The target is a response regulator receiver domain-containing protein from Haloferacales: MTEGDALILAVASRSRNLELMTKLLDEAGYRVLTADDIDEFDELLQEADGVSLTVLDIDGFTGEIWDRCERLQSLDVPILVLAKRLSSEVRQKALSLGARQLLEKPVRKGELRQSVQSLVAVQRPSE

The starting antibody Fv, with heavy (H:) and light (L:) chains each numbered sequentially: VH: EVQLVQSGAEVKKPGSSVKVSCKASGGRFRNHIFSWVRQAPGQGLEWMGAILLLLDTLNYAQKFQGRVTITADESTSTAYMELSSLRSEDTAVYYCARGLHGLLSARYWGQGTLVTVSS VL: NFMLTQPHSVSESPGKTVTISCTRSSGSIGRYGLQWYQQRPGSAPTTVIYENKRRPSGVPDRFSGSIDSSSNSASLTISGLKTEDEADYYCQSGDRSQLLFVFGGGTKLTVL

The predicted pose of the binder on its target:
């Protein structure tokens, strides 16, 4: 049913979390580009055009992460934000920068998979 | 900037082994697929196998099962390919190639390592 | 497993457009990404197309890739053909579930 060929960016500062996220997305059939620090993320942003979704775990990054969200917004790449704590300040900032959904960690595998599937389906053009 | 630098050319006798190294720079070493591809004189590209440390996965082309060993050392950002029981038909240029993360691609290529097997 | 079939050779005049085909024997050709590599004599391969139609930085936009689902084939199209485009071209696909790579046999492009 879901076509697993969409290209996804997975970003998390903790390597273990990035590995788990990547494995889940790969098992669901998505093609995944990964970054676990800002420099790698900046390299990925050079090739982000035509990416279907970014799954961004913001924990462990500084406020510089929001500049990267602005870049993704300018490229019309949807963002799913994961955070340990979704304070009203974090929620407001993420949504203002184009985040399509926010999930508070811990996130169950099923919930993450369903959110990604839904967001990828919404972004699929009729053509 | 991504660079793949391979070890130098080797001349080997039949029945021996060769181990070719590929030192990578640029990006997180463990996040990318590393493939080994060889090319005999006048022939096409022949995939030998690949490794991805991030997901702890490894596969070899059936033709080379039992003779090839692919490893990687994250601490030195170096991938290795060892081919044993060498024959004259193993004379080829051996390439390492790096994909882009978990994508099934060989986006970046090393300069190649000529292995000559002669008696 | 599956095979990728390419014509052995193609030729065309400078300034013209050439298309090199790549047909996959089973399974969808574009599912796990289809790559094109250029190899000039004596040199390592370089990537001209990855992930079906994406062009690496530095590759001229006269190189383009496409997928035809109905014939289960991919095409590399080179417009405004230059003598420097004379090379061997390889397509490559795979199967993600096995970490498997499959290369086509290669196509020699001659620019007359």
């Amino acid at each position: 049913m879901t076509e697993g060929d969409a290209l996804i960016l997975a970003v998390a500062s903790r390597s273990r979390n990035l590995e788990l996220m990547t494995k889940l997305l790969d098992e669901a059939g998505y093609r995944v580009l990964t970054a676990d620090d800002i420099d790698e993320f900046d390299e990925l942003l050079q090739e982000a055009d035509g990416v279907s979704l970014t799954v961004l775990d913001i924990d462990g990054f500084t406020g510089e992460i929001w500049d990267r969200c602005e870049r993704l917004q300018s490229l019309d790449v949807p963002i799913l934000v994961l955070a340990k704590r979704l304070s009203s300040e974090v929620r407001q900032k993420a949504l203002s920068l184009g985040a399509r959904q926010l999930l508070e960690k811990p996130v169950r595998k099923g919930e993450l998979r369903q959110s990604v599937q839904s967001l990828v389906a919404v972004q699929r053009p009729s053509e | 900037e991504v660079q793949l630098v391979q070890s130098g050319a080797e001349v080997k006798k039949p029945g021996s082994s060769v181990k070719v190294s590929c030192k990578a720079s640029g990006g997180r070493f463990r996040n990318h697929i590393f493939s080994w591809v060889r090319q005999a004189p006048g022939q096409g590209l022949e995939w030998m196998g690949a490794i991805l440390l991030l997901l702890d996965t490894l596969n070899y082309a059936q033709k080379f099962q039992g003779r090839v060993t692919i490893t990687a050392d994250e601490s030195t950002s170096t991938a290795y390919m060892e081919l044993s029981s060498l024959r004259s038909e193993d004379t080829a240029v051996y390439y390492c190639a790096r994909g882009l993360h978990g994508l099934l691609s060989a986006r970046y290529w090393g300069q190649g390592t000529l292995v000559t097997v002669s008696s | 497993n599956f095979m990728l079939t390419q014509p052995h050779s193609v030729s065309e005049s400078p300034g013209k457009t050439v298309t090199i085909s790549c047909t996959r024997s089973s399974g969808s050709i574009g599912r796990y990404g289809l790559q094109w590599y250029q190899q000039r004599p004596g040199s390592a391969p370089t990537t001209v197309i990855y992930e079906n139609k994406r062009r690496p930085s530095g590759v001229p936009d006269r190189f383009s890739g496409s997928i035809d689902s109905s014939s289960n084939s991919a095409s590399l199209t080179i417009s405004g053909l230059k003598t420097e485009d004379e090379a061997d071209y390889y397509c490559q696909s795979g199967d993600r579930s096995q970490l498997l790579f499959v290369f086509g046999g290669g196509t020699k492009l001659t620019v007359l």

All structures and outcomes here are computed predictions, not laboratory measurements.

Replacing H:leucine 54 with tyrosine is expected to weaken the complex. In the starting design, this CDR-H2 leucine rests against Glu19 and Thr22 on a target helix. The variant cannot be placed reliably on the target, so no contacts explain the loss. The starting design remains the running best.

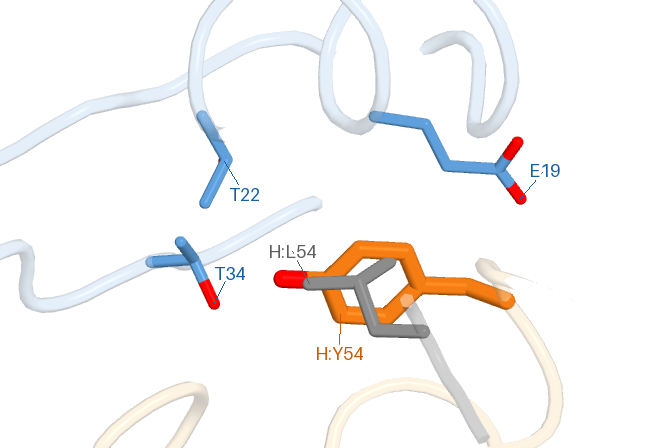
H:leucine 54 to tyrosine, with the old side chain gray, the new one orange, and target Glu19, Thr22 and Thr34 blue. Each close-up shows one of several predicted models, with close polar atoms joined by dashes; the text goes by what most predictions agree on, which may be fewer bonds.

The takeaway for H:leucine 54 to tyrosine, H:threonine 57 to lysine and L:arginine 31 to histidine is that predicted binding deteriorates sharply. Beforehand, H:Thr57 in CDR-H2 has no stable partner, and L:Arg31 in CDR-L1 only grazes target Gly4, Asp5 and Arg31. The variant's placement is too uncertain to show what the new side chains do.

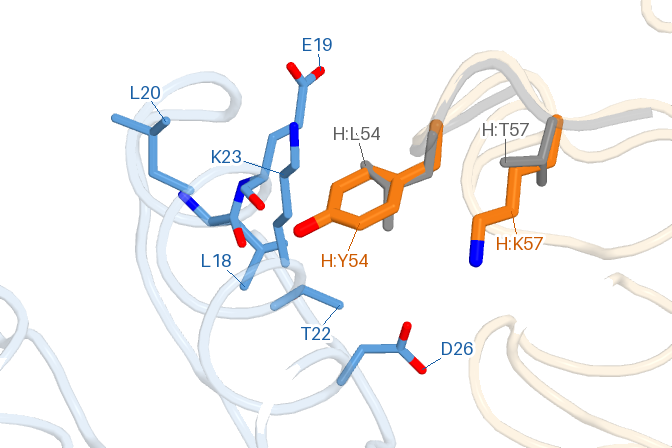
H:leucine 54 to tyrosine and H:threonine 57 to lysine, overlaid on the earlier pose, with target Glu19, Thr22 and Asp26.

In this model, H:leucine 54 to tyrosine, L:arginine 31 to histidine and L:arginine 54 to lysine appear to leave the antibody far worse at binding. L:Arg54 in CDR-L2 originally hydrogen-bonds to the backbone of target Asp49. No dependable complex emerges, so the fate of that bond is unknown.

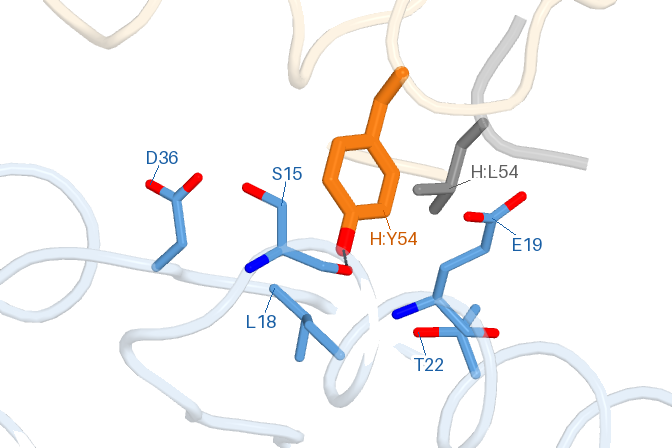
H:leucine 54 to tyrosine, with target Leu18, Glu19 and Thr22.

The variant with H:leucine 54 to tyrosine, H:leucine 58 to isoleucine and L:arginine 31 to histidine is one to drop, with much poorer predicted binding. H:Leu58 in CDR-H2 has no lasting contact to lose, and another uncertain placement leaves the decline unexplained.

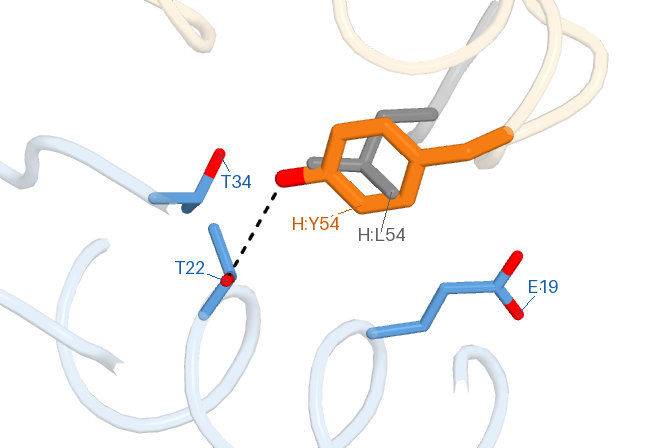
H:leucine 54 to tyrosine, with target Glu19, Thr22 and Thr34.

Model output for H:threonine 57 to lysine, L:arginine 31 to histidine and L:arginine 96 to tyrosine: improved binding. H:Lys57 forms a salt bridge with target Asp26, which a short, neutral threonine cannot do. L:His31 settles against target Gly4 and Asp5, hydrogen-bonding to the latter. In CDR-L3, L:Tyr96 lies against target Arg31, giving up the arginine's bridge to Asp26 and its bond to the target's Tyr30 backbone. The heavy chain thus takes over Asp26, which may make that trade affordable. All three replacements enter the running best.

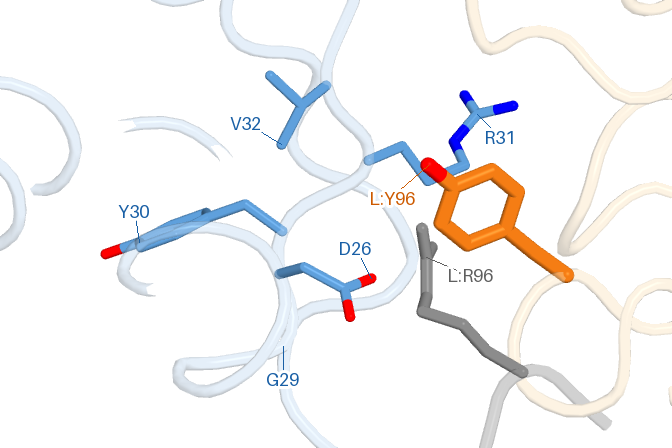
L:arginine 96 to tyrosine, with target Asp26, Tyr30 and Arg31.

Note that H:leucine 54 to glutamine, H:leucine 103 to isoleucine and L:arginine 55 to histidine are expected to weaken the complex greatly. Polar H:Gln54 keeps target Glu19 but loses the leucine's packing against Thr22 and Thr34. In CDR-H3, H:Ile103 retains target Leu33 but loses Leu7, while L:His55, at a previously unengaged position, merely brushes target Glu47. Reduced nonpolar contact plausibly outweighs gains such as a main-chain hydrogen bond between H:Gly102 and target Val32.

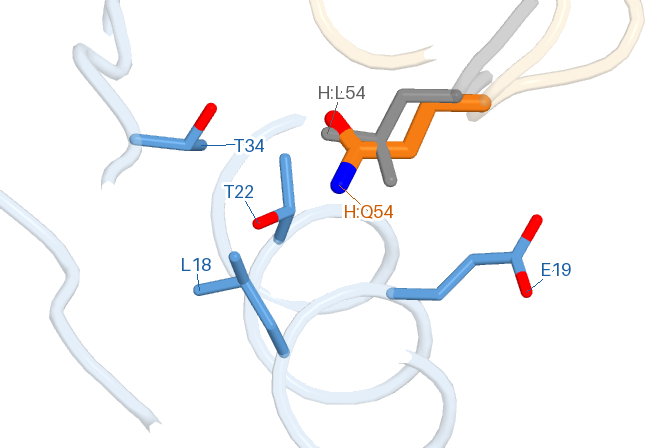
H:leucine 54 to glutamine, with target Glu19, Thr22 and Thr34.

For H:aspartate 56 to glutamate, H:leucine 100 to isoleucine and L:tyrosine 32 to lysine, the takeaway is that modelled binding deteriorates. H:Glu56 escapes the aspartate's repulsion from target Glu19 but forfeits its salt bridge to Lys23. In CDR-H3, H:Leu100 sits against target Glu47, whereas isoleucine, branched nearer the backbone, only skims Glu47 and Leu33. L:Lys32, like the tyrosine, hardly reaches target Arg31. The lost bridge and looser packing may both contribute.

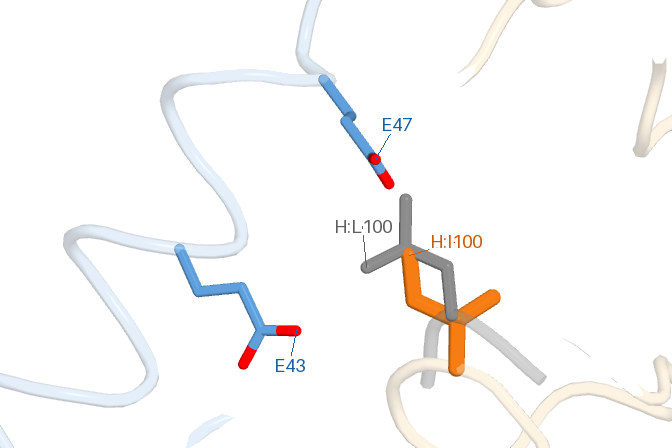
H:leucine 100 to isoleucine, with target Glu43 and Glu47.

As modelled, H:arginine 28 to serine, H:arginine 98 to asparagine and H:leucine 100 to lysine appear to make the antibody worse at binding. H:Arg28 in CDR-H1 pairs with target Asp36 and lies along Glu40; serine keeps only a faint touch on Glu40. H:Asn98 loses the bridge to target Glu43, which H:Lys100 picks up while shifting its packing from target Glu47 to Leu44. Removing positive charge from this acidic surface is a likely cost.

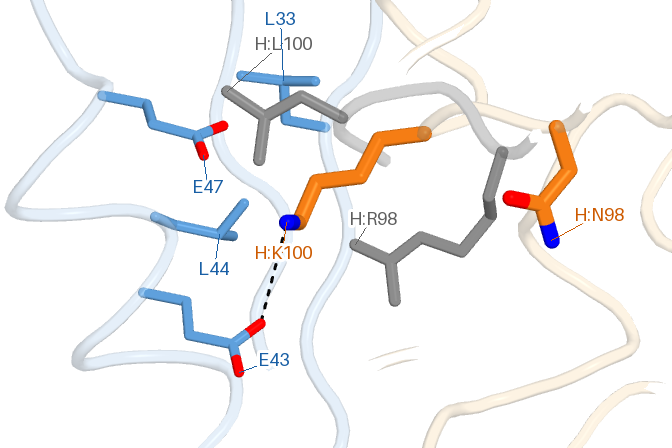
H:leucine 100 to lysine and H:arginine 98 to asparagine, with target Glu43, Leu44 and Glu47.

The H:leucine 54 to tyrosine variant of the current running best is a keeper, predicted to bind better. The ring covers target Glu19, Thr22 and Thr34, just as leucine does, but contacts shift elsewhere. H:Leu100 gains target Leu33, H:His101 hydrogen-bonds to target Thr34, and H:Arg28 exchanges some contacts for a salt bridge to target Glu40, while H:Leu55 leaves target Thr22. The same replacement hurts the starting design, so its value apparently depends on the replacements adopted since.

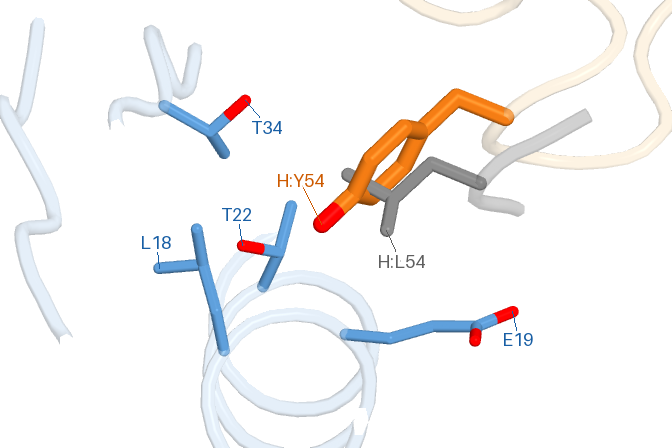
H:leucine 54 to tyrosine, with target Leu18, Glu19, Thr22 and Thr34.

Together, H:aspartate 56 to serine, H:leucine 100 to valine and L:tyrosine 50 to phenylalanine are expected to weaken the complex severely. H:Ser56 loses only a marginal contact with target Lys23. The shorter H:Val100 meets target Glu47 instead of the hydrophobic Leu33 and Leu44. Framework residue L:Phe50 lacks the hydroxyl that bonds to the target's Glu47 backbone. H:His101 also moves off target Thr34, so lost packing and lost hydrogen bonds probably share the blame.

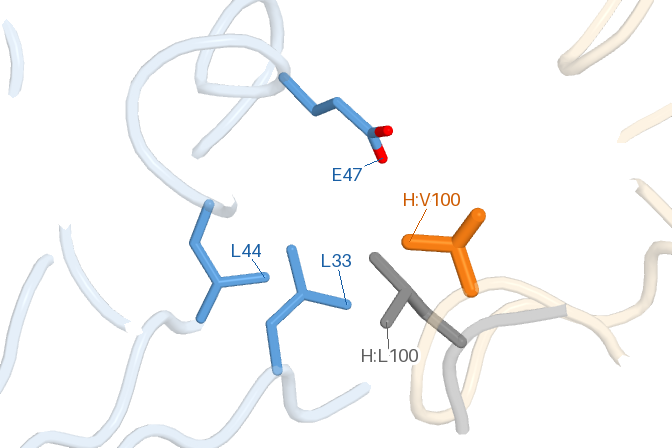
H:leucine 100 to valine, with target Leu33, Leu44 and Glu47.

The takeaway for H:tyrosine 54 to isoleucine is that predicted binding holds about steady. Isoleucine keeps target Glu19, Thr22 and Thr34 and adds Leu18, suggesting that this patch does not require a ring. H:Leu55 regains target Thr22, but H:Leu100 loses target Leu33 and Leu44. The running best retains tyrosine.

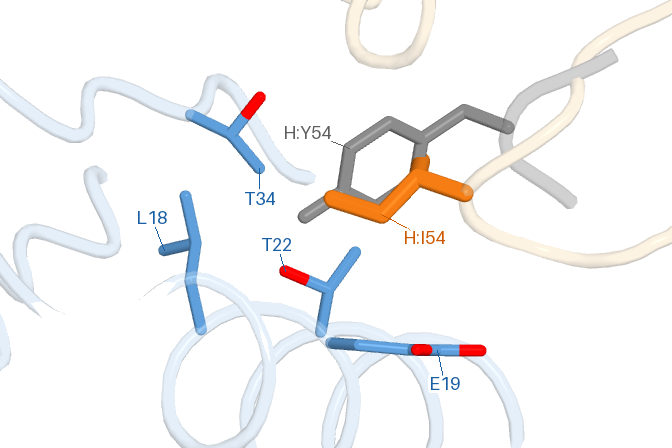
H:tyrosine 54 to isoleucine, with target Leu18, Glu19, Thr22 and Thr34.

In this model, H:tyrosine 54 to phenylalanine, L:arginine 54 to leucine and L:tyrosine 96 to serine appear to leave binding far worse. H:Phe54 swaps target Thr34 for Leu18, neutral L:Leu54 cannot keep the arginine's salt bridge to target Asp49, and small L:Ser96 no longer holds target Arg31. The whole antibody also shifts, making the causes hard to separate.

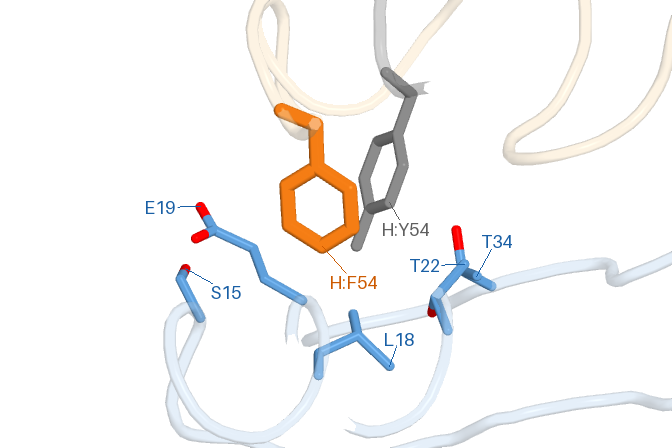
H:tyrosine 54 to phenylalanine, with target Leu18, Glu19, Thr22 and Thr34.

The variant with H:arginine 28 to lysine, L:arginine 54 to lysine and L:phenylalanine 101 to tryptophan is a keeper, with better computed binding. H:Lys28 preserves the bridges to target Asp36, Asp37 and Glu40. L:Lys54 trades its bridge to target Asp49 for hydrogen bonds to the backbone of Glu47 and Asp49. L:Trp101 in CDR-L3, like the phenylalanine, makes no persistent contact. The reworked hydrogen bonding may help, though no replacement is isolated. All three carry forward.

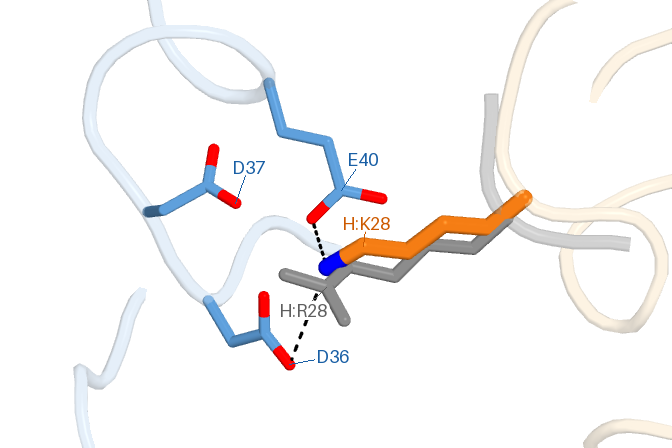
H:arginine 28 to lysine, with target Asp36, Asp37 and Glu40.

Model output for H:histidine 101 to isoleucine, H:leucine 103 to asparagine and L:tyrosine 32 to tryptophan: heavily impaired binding. H:Ile101 touches target Leu33 but cannot supply histidine's hydrogen bond to Thr34. Polar H:Asn103 abandons target Leu7 and Leu33. L:Trp32 stays against target Arg31 without the earlier backbone hydrogen bond, and L:Glu51 loses its bridge to that arginine. Both CDR-H3 replacements seem to mismatch the polarity of their former partners on the target's strands.

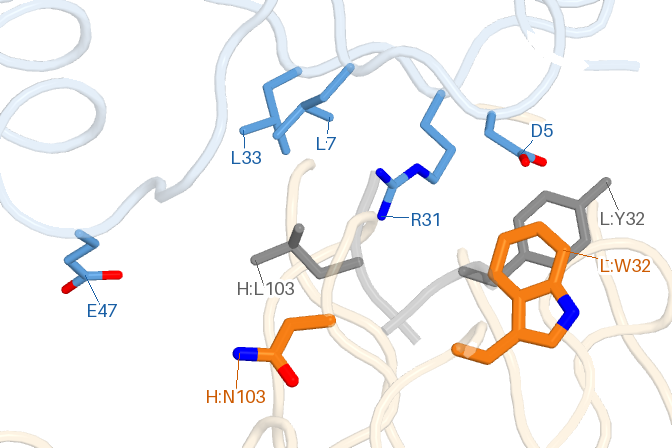
L:tyrosine 32 to tryptophan and H:leucine 103 to asparagine, with target Leu7, Arg31 and Leu33.

Note that H:lysine 28 to arginine, H:asparagine 31 to lysine and H:leucine 100 to histidine are expected to leave the complex about as strong. Where H:Asn31 hydrogen-bonds to target Glu40, lysine bridges to Asp36 and Glu40 and bonds to Thr34. However, H:Arg28 loses target Asp36, H:His100 keeps target Leu33 but not Glu47, and H:Tyr54 leaves target Thr34. These changes may cancel out, and the running best stands.

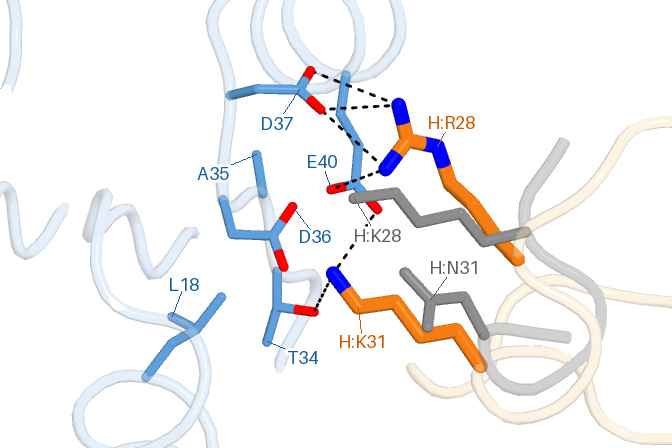
H:lysine 28 to arginine and H:asparagine 31 to lysine, with target Thr34, Asp36, Asp37 and Glu40.

For H:lysine 28 to serine, H:tyrosine 54 to leucine and L:histidine 31 to arginine, the takeaway is that predicted binding declines. H:Ser28 offers hydrogen bonds to target Asp36 and Glu40 in place of lysine's salt bridges. H:Leu54 does not reach target Thr34, and H:His101 loses its hydrogen bond there. L:Arg31 replaces histidine's packing and hydrogen bond at target Asp5 with a salt bridge, apparently too little compensation.

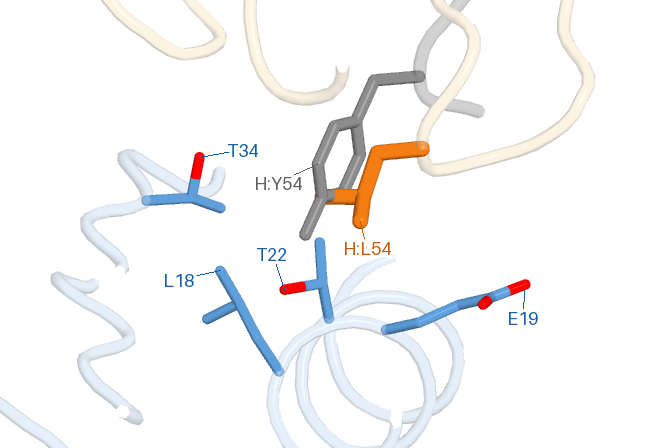
H:tyrosine 54 to leucine, with target Glu19, Thr22 and Thr34.

As modelled, H:glycine 99 to isoleucine, H:serine 105 to glycine and L:glycine 30 to tyrosine appear to make the antibody better at binding. None of these positions consistently touches the target before or after, so the effect is probably indirect, perhaps a reshaping of CDR-H3. In that loop, H:Leu104 now rests against target Arg31, and the H:Gly102 backbone hydrogen-bonds to it. The L:Tyr32 backbone releases that arginine, H:Lys28 loses target Asp37, and H:Leu103 loses target Leu7. All three replacements are kept.

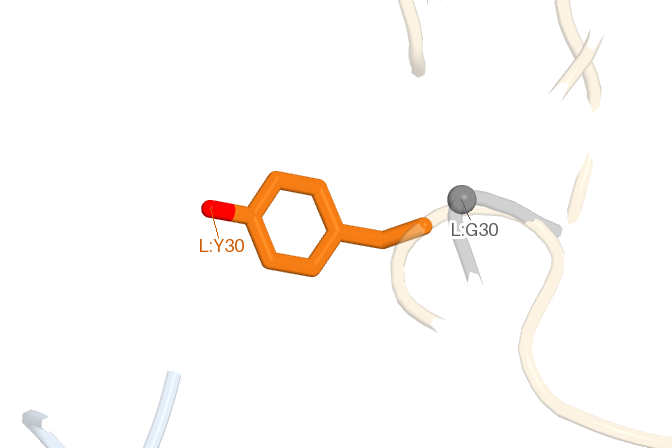
L:glycine 30 to tyrosine, with no target residue near enough to draw.

This variant is the best overall, with a confidently modelled interface and far better predicted binding than the start: VH: EVQLVQSGAEVKKPGSSVKVSCKASGGKFRNHIFSWVRQAPGQGLEWMGAILLYLDKLNYAQKFQGRVTITADESTSTAYMELSSLRSEDTAVYYCARILHGLLGARYWGQGTLVTVSS VL: NFMLTQPHSVSESPGKTVTISCTRSSGSIYHYGLQWYQQRPGSAPTTVIYENKKRPSGVPDRFSGSIDSSSNSASLTISGLKTEDEADYYCQSGDYSQLLWVFGGGTKLTVL

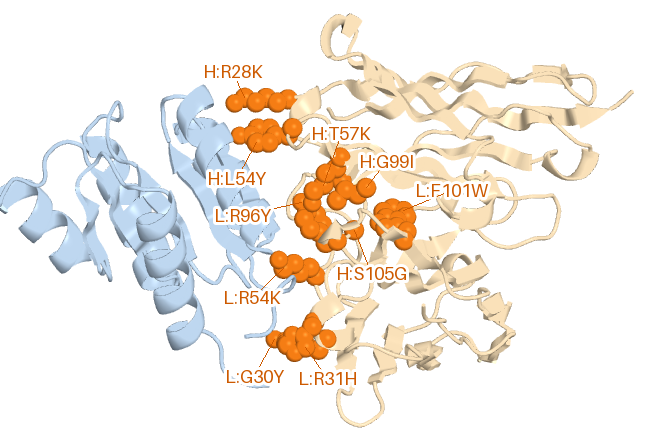
The final complex, with the target pale blue, the antibody pale orange and side chains that differ from the start as orange spheres.

The predictions favor a binder that covers the target's strand from Arg31 to Thr34 with matching chemistry. H:Leu100 and H:Leu103 supply hydrophobic packing at target Leu33, and H:His101 supplies a hydrogen bond to target Thr34. Target Arg31 is met by bulky L:Tyr96 and H:Leu104, acidic L:Glu51 and the H:Gly102 backbone. Against the target helix at Glu19 and Thr22, H:Tyr54 or H:Ile54 serves about equally, although tyrosine helps only in a design that already carries H:Lys57, L:His31 and L:Tyr96.

Around that core, the predictions favor positive side chains facing the target's acids: H:Lys28 at Asp36 and Glu40, H:Arg30 at Glu19, H:Lys57 at Asp26 and H:Arg107 at Glu47. Hydrogen-bond donors L:Tyr50 and L:Lys54 suit target Glu47 and the Asp49 backbone, while L:His31 covers target Asp5.

Changes to avoid, with the caution that each is seen only alongside others, are removing the charge of H:Lys28 or L:Lys54, the hydroxyl of L:Tyr50, the ring of L:Tyr96 or the hydrogen bond of H:His101. Predicted binding also suffers in variants with glutamine in place of the H:54 packing residue, valine or isoleucine in place of H:Leu100, and isoleucine or asparagine in place of H:Leu103.